The target is a bacterial PilZ domain-containing protein, with this sequence: MPQRNDHRHFYRMMVNAEVKLMINDPEAARVLDGVCRDLSASGMAVEVDEPLEMGTLIRVRLESPDASVAPLDATAKVMRCSQENEDCYQLGLAFLELN

The starting design is a helical minibinder of 81 residues: SEREEAERIFDEAERKLDKLFDEVAKVASENIALMVIMYIVVLLFRFEKAIPKASAKELQKMVDKSYEDLLKWVKKKLAAQ

Co-folded model of the target and the binder:
Amino acid sequence: MPQRNDHRHFYRMMVNAEVKLMINDPEAARVLDGVCRDLSASGMAVEVDEPLEMGTLIRVRLESPDASVAPLDATAKVMRCSQENEDCYQLGLAFLELN
Amino acid sequence: SEREEAERIFDEAERKLDKLFDEVAKVASENIALMVIMYIVVLLFRFEKAIPKASAKELQKMVDKSYEDLLKWVKKKLAAQ
């Protein structure tokens, strides 16, 4: 059976870029550090050391290597959270708005 | 319909940008590849937000101009690495 081409292929390589997740909890705002593992037009995969509840709205900031591209600053929703190891979680974030 | 044509323009733009990234990733440093994908994310978000507001002709012009600007920027970055 011949294979057909995929029409929606956004990820070509892993990235290892530091990101800051700003959780705007009404009770207490806090910042969580993470590592962006995959980046696409629709969102990112981020590795963190603690879980976040699915559906949580966060602000994510990814700095650019140089000034020719602005930092990526987005409002995102946690769509997936899976535990990889003790103290290692993979988050799937969906971008809702770029700031 | 106008909306259907705009959606098709967006899908084709997405495909072109994906192909561009695939080619760039073969030769770019990790920092340049990261900047290229960050650039593309912003473009695609802008195009998607324009779909309900712009005519198909306006969207096509936006896509064409943005792609040309990205190509110029990418060529400059690759030449400098």

The site combines target strand residues, including Leu39, Leu62 and Phe95 to Leu98, with loops around Tyr11 and Met13 and from Glu63 to Pro71. The binder's second helix lies across it, its first helix touches Met13, and its third meets Asp66, Ser68 and Val69. All structures and binding effects here are computational estimates, untested by experiment. Each mutant is made from, and compared with, the best design so far, called the parent sequence.

Problem: Is the K77E mutant predicted to bind the target more strongly?

Solution: No, it appears comparable. Lys77, in the binder's third helix, forms a salt bridge with target Asp66 and a hydrogen bond to Ser68. Glutamate loses both and sets a like charge beside Asp66, so these polar contacts seem to matter little. The parent sequence stays.

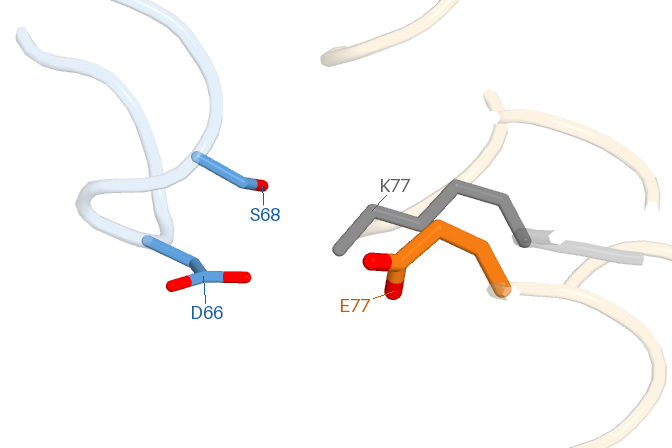
K77E beside target Asp66 and Ser68, with the old side chain gray, the new one orange and target residues blue. Only one of the repeated predictions is pictured each time, with dashes for its possible hydrogen bonds; the text follows the consensus of the predictions, so the two can differ.

Problem: Where does the mutant with D11M, M35L and Y39G stand in predicted binding?

Solution: Behind the parent sequence. Leucine at binder position 35, in the second helix, retains methionine's contacts with target Pro65, Asp66 and Val69, and position 11 has no lasting contact either way. Glycine removes binder Tyr39's faint touch on Val69, which binder Met38 also loses. Glycine may weaken the helix, but no substitution is isolated.

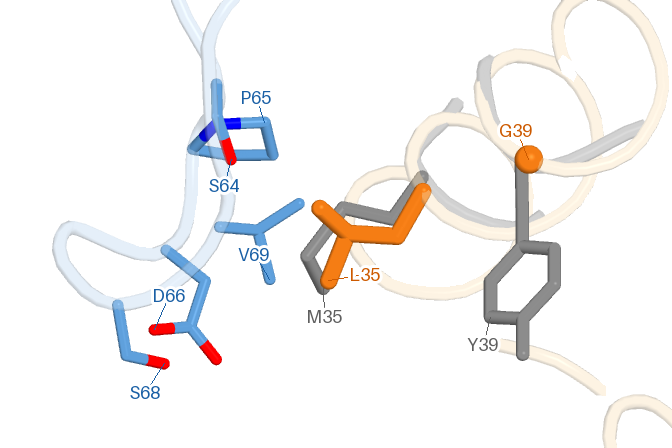
M35L and Y39G near target Ser64, Pro65, Asp66 and Val69.

Problem: If M35E and Y39W were made, would modelled binding suffer?

Solution: Yes, it would. Binder Glu35 hydrogen-bonds to target Ser64 and the Asp66 backbone, but brings its charge close to Asp66's, a possible cost. Binder Trp39 finds no lasting contact, while Met38 loses target Val69 and Lys77 its bond to Ser68.

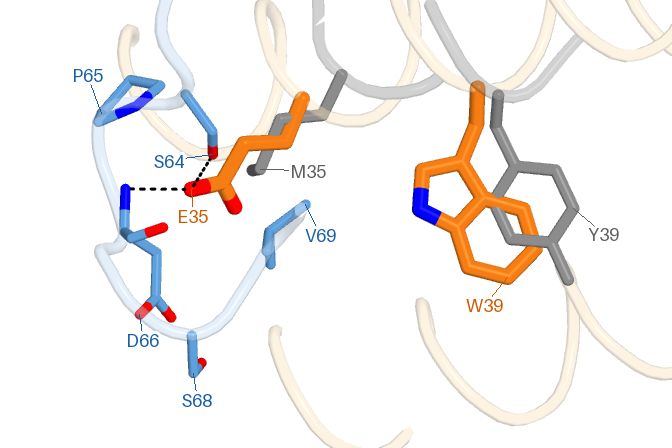
M35E and Y39W near target Ser64, Asp66, Ser68 and Val69.

Problem: For predicted binding, is the mutant with N31M, A33F and I37W an upgrade or a downgrade?

Solution: Neither; it is a sideways move. In the binder's second helix, Met31 rests on target Pro65 as asparagine does, and Phe33 newly reaches Met13. Trp37 keeps isoleucine's contact with target Leu39, adding Met13 and a hydrogen bond to the Leu39 backbone. The contacts do not explain why nothing is gained, and the parent sequence stays.

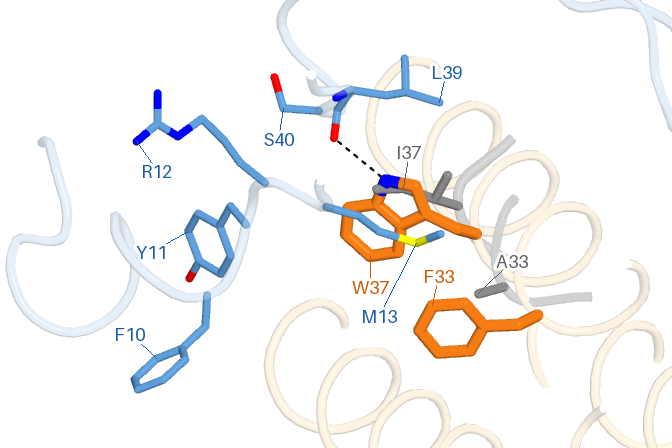
I37W and A33F near target Tyr11, Met13 and Leu39.

Problem: Is the mutant with D22I, M38Y and Y39V predicted to bind more strongly?

Solution: No, it appears to bind more weakly. Binder Met38 nestles among target Leu62, Ser64, Val69, Pro71 and Leu72; tyrosine loses the first two and adds Ala70. Binder Ile22 reaches target Tyr11, while Val39 has no lasting contact. The binder shifts, drawing its Val41 off target Leu39 and Ser40. A rigid ring may fit poorly where flexible methionine sits, though the other substitutions could contribute.

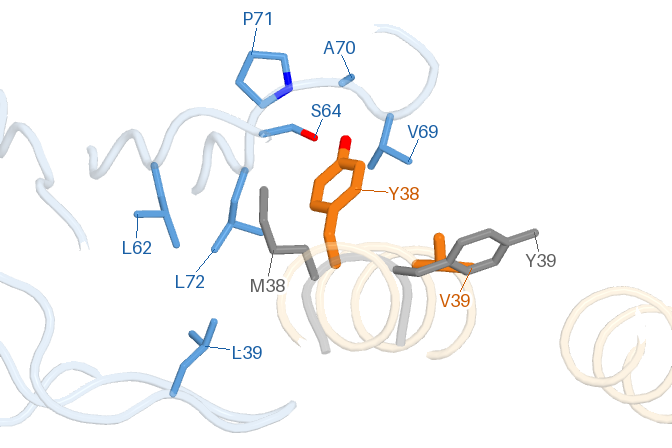
M38Y and Y39V near target Leu62, Ser64, Val69, Pro71 and Leu72.

Problem: Where does the mutant with A25E and V41A stand in predicted binding?

Solution: Level with the parent sequence, which stays. Binder Val41 lies against target Leu39, Ser40 and Ala41, which the shorter alanine only grazes. Binder Glu25 gives up a faint touch on target Met13. This thinner packing seems tolerable here.

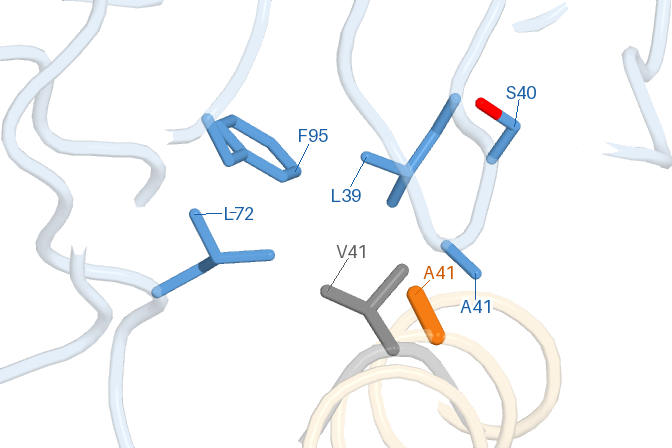
V41A facing target Leu39, Ser40 and Ala41.

Problem: If D22L were made, would modelled binding suffer?

Solution: No, it would hold steady. Asp22, in the binder's first helix, has no lasting target contact, whereas leucine leans on target Tyr11. The added nonpolar contact brings no clear benefit and is not kept.

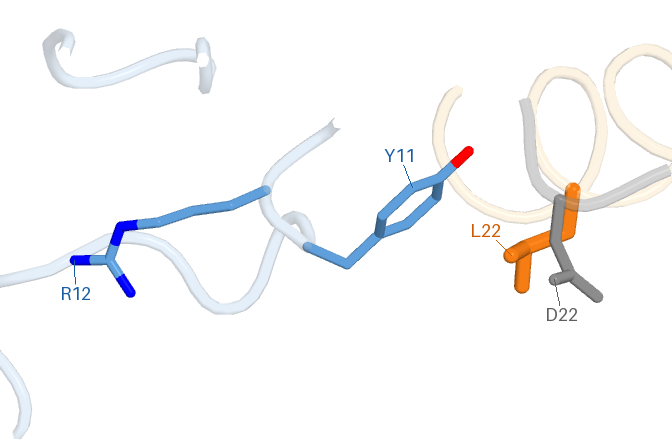
D22L beside target Tyr11 and Arg12.

Problem: For predicted binding, is the mutant with D18Y and N31D an upgrade or a downgrade?

Solution: An upgrade. Asp18, in the binder's first helix, only brushes target His9 and Phe10, but tyrosine settles against Tyr11. Binder Asp31 keeps the contact with target Pro65, and binder Asp11 gains a salt bridge with target Arg8. The aromatic pairing plausibly anchors the first helix, although the credit cannot be divided. Both substitutions enter the parent sequence.

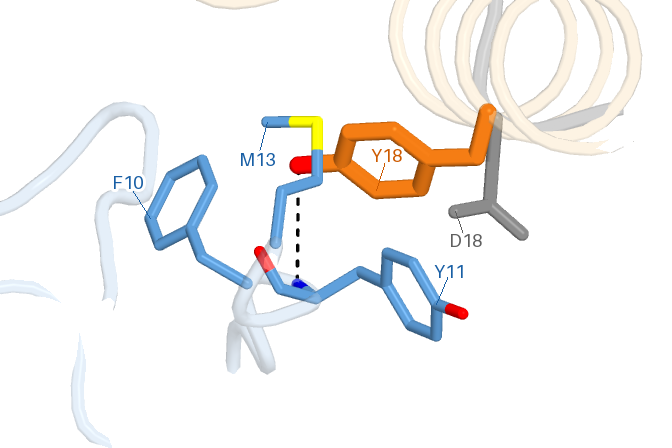
D18Y near target Phe10, Tyr11 and Met13, with the old binder laid onto the new pose.

Problem: Is the mutant with D22P, M38I and E48D predicted to bind more strongly?

Solution: No, it appears comparable. Proline removes the hydrogen bond binder Asp22 now makes to target Tyr11. Binder Ile38 keeps target Leu62, Ser64 and Val69 but loses Pro71 and Leu72, and position 48 has no lasting contact either way. New packing by binder Leu34, Ile37 and Val42 may compensate. The parent sequence stays.

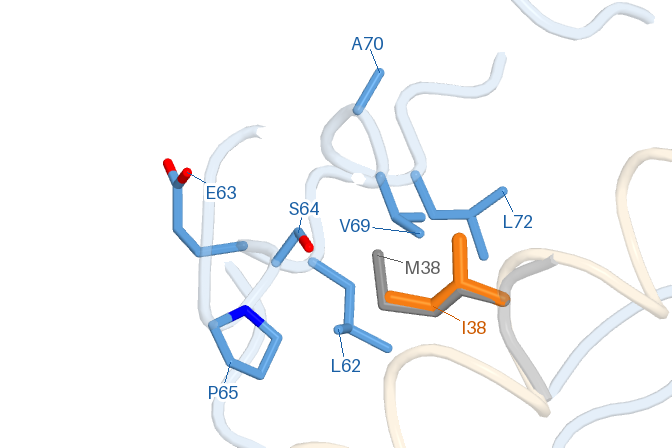
M38I near target Leu62, Ser64, Val69 and Leu72.

Problem: Where does the mutant with D22N, M35S and I51Y stand in predicted binding?

Solution: Behind the parent sequence. Binder Ser35 trades methionine's packing on target Pro65, Asp66 and Val69 for hydrogen bonds to Ser64 and the Asp66 backbone. Binder Asn22 loses the bond to target Tyr11, and position 51 stays clear of the target. Binder Met38, Trp73 and Lys77 also lose contacts at target Ser68 and Val69, suggesting a looser hold on this loop.

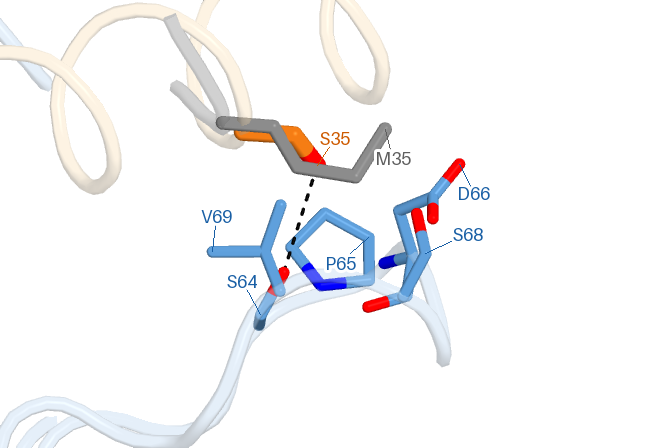
M35S beside target Ser64, Pro65, Asp66 and Val69.

Problem: If A33K, E48D and A54K were made, would modelled binding suffer?

Solution: No, it would actually improve. Binder positions 33, in the second helix, and 54, in the following loop, have no lasting target contact before or after. Binder Asp48 just grazes target Arg4, so the contacts do not explain the gain. All three substitutions enter the parent sequence.

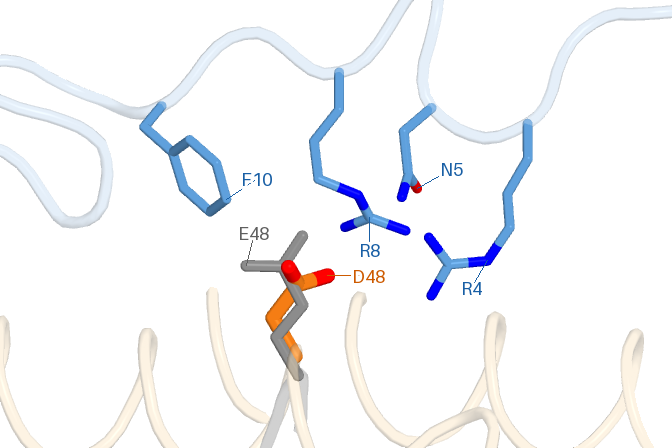
E48D near target Arg4, Arg8 and Phe10.

Problem: For predicted binding, is the mutant with E7V, E14N and Y18F an upgrade or a downgrade?

Solution: Neither, and the parent sequence stays. Binder Phe18 keeps target Tyr11 and adds Met13, suggesting that tyrosine's hydroxyl is dispensable. Binder Asn14 replaces glancing contacts with packing on target Tyr11 and a bond to the His9 backbone, while Val7 loses faint touches on Arg4 and Asn5. Target Arg8 switches its salt bridge from binder Asp11 to Asp48.

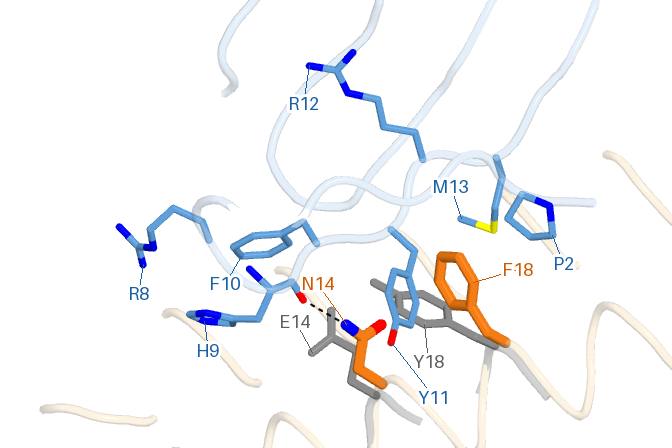
Y18F and E14N near target His9, Tyr11 and Met13.

Problem: Is the mutant with F21M and M35F predicted to bind more strongly?

Solution: No, it appears to bind more weakly. Binder Met21 reaches target Tyr11 and Met13, where phenylalanine now only skims Met13. Binder Phe35 adds target Ser64 to methionine's contacts, but binder Asp31 and Leu34 lose Pro65, and Met38 loses Val69. The ring may push the loop away from these neighbors, though F21M could share the blame.

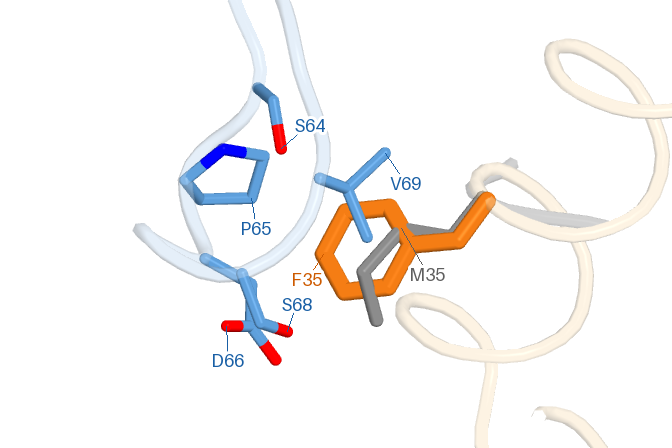
M35F against target Ser64, Pro65, Asp66 and Val69.

Problem: Where does the I37W mutant stand in predicted binding?

Solution: Ahead of the parent sequence. Binder Ile37 touches target Met13, Val15 and Leu39. Tryptophan exchanges Val15 for Tyr11 and hydrogen-bonds to the Leu39 backbone, while binder Asp48 gains a salt bridge with target Arg8. A broad ring bearing a hydrogen-bond donor seems to suit this mix of nonpolar side chains and exposed backbone. Its earlier neutral showing, with N31M and A33F on a different parent, suggests that context matters. I37W is carried forward.

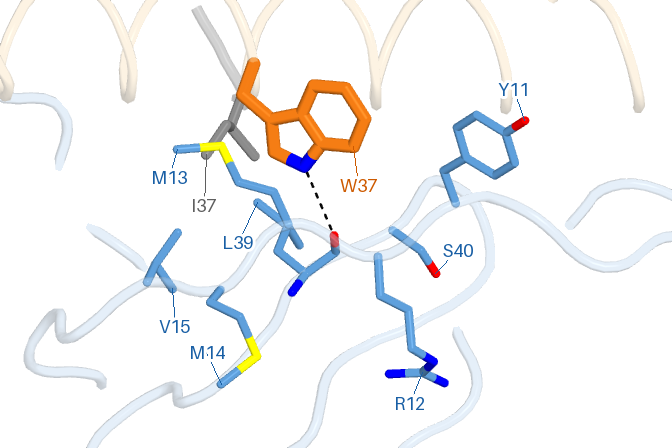
I37W among target Tyr11, Met13, Val15 and Leu39.

Problem: If A25S and I32V were made, would modelled binding suffer?

Solution: No, it would hold steady. Neither binder position has a lasting target contact before or after, which may be why these modest changes are tolerated. The parent sequence stays.

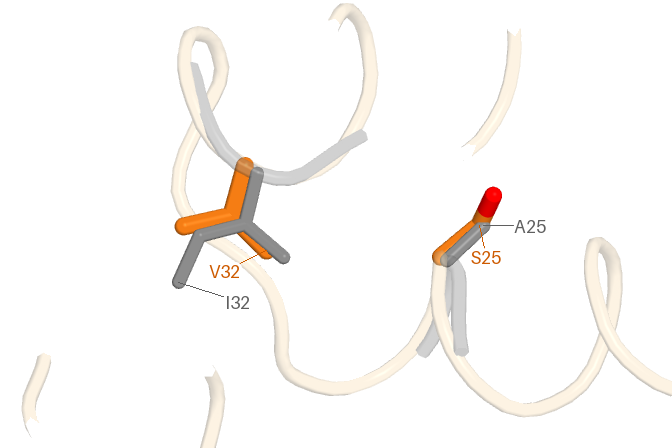
A25S and I32V, with no target residue close enough to draw.

Problem: For predicted binding, is the mutant with M35Q, W37Y and V41A an upgrade or a downgrade?

Solution: A large downgrade. Binder Gln35 only skims the target loop that methionine presses against. Binder Tyr37 keeps its packing, but its backbone hydrogen bond moves from target Leu39 to Tyr11. Binder Ala41 loses target Leu39 and Ser40, and binder Trp73 lets go of Ser68. Since V41A was tolerated earlier, the other substitutions or their combination probably account for the drop.

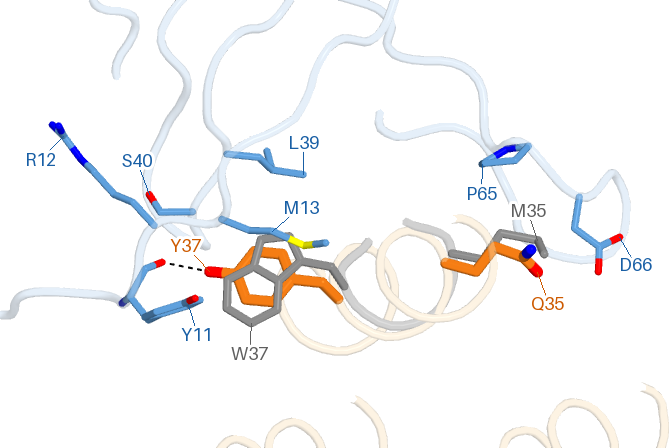
W37Y and M35Q near target Tyr11, Leu39, Pro65 and Asp66.

Problem: Is the mutant with R3V, V41E and D48M predicted to bind more strongly?

Solution: No, it appears to bind far more weakly. Binder Glu41 hydrogen-bonds to the backbone of target Ala41 but loses Leu39, and burying a charge here is probably costly. Binder Met48 keeps target Phe10 but cannot form the salt bridge with Arg8, which binder Glu7 also loses. Position 3 stays clear of the target. Either interface substitution could be responsible.

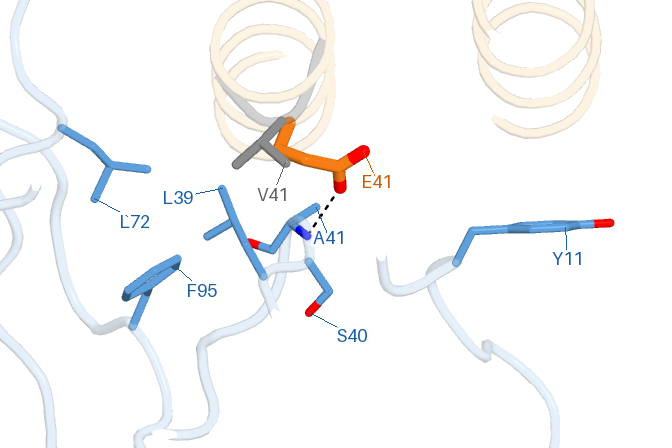
V41E facing target Leu39, Ser40 and Ala41.

Problem: Where does the R46H mutant stand in predicted binding?

Solution: Level with the parent sequence, which stays. Neither arginine nor histidine at this second-helix position of the binder makes lasting target contact, consistent with the lack of effect.

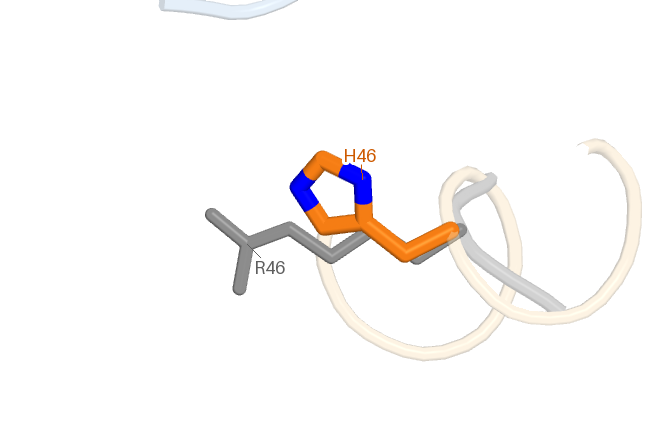
R46H, with no target residue close enough to draw.

The best design carries D18Y, N31D, A33K, I37W, E48D and A54K. It is predicted to bind far better than the start, with a confidently modelled interface. Its sequence is: SEREEAERIFDEAERKLYKLFDEVAKVASEDIKLMVWMYIVVLLFRFDKAIPKKSAKELQKMVDKSYEDLLKWVKKKLAAQ

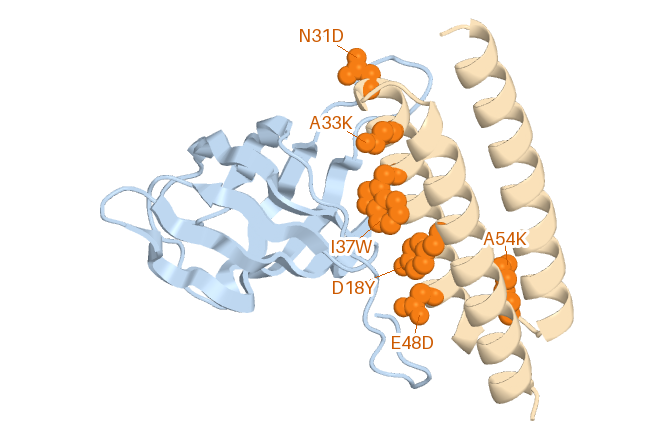
The final complex, with the target pale blue, the binder pale orange and side chains that differ from the start as orange spheres.

The predictions favor a largely nonpolar second helix on the binder. Tryptophan at 37 covers target Tyr11, Met13 and Leu39 and bonds to the Leu39 backbone. Methionine at 35 lies on the target's Pro65 loop; every mutant replacing it fares worse, as does every mutant replacing binder Tyr39, though always alongside other substitutions. Position 38 takes methionine or isoleucine against target Leu62 and Val69, and position 41 a small nonpolar side chain. Binder Val42 and Phe45 cover the target's Phe95 to Leu98 strand, and Trp73 meets Ser68 and Val69, but these are never varied.

The models also favor an aromatic ring at binder position 18 against target Tyr11, and place acidic side chains at 7, 11 and 48 near target Arg8. The changes to avoid, each inferred from combined substitutions, are polar or bulky replacements at 35, tyrosine at 38 and glutamate at 41, especially with loss of the charge at 48. Extra hydrogen bonds do not by themselves improve predicted binding, particularly where they come at the expense of packing.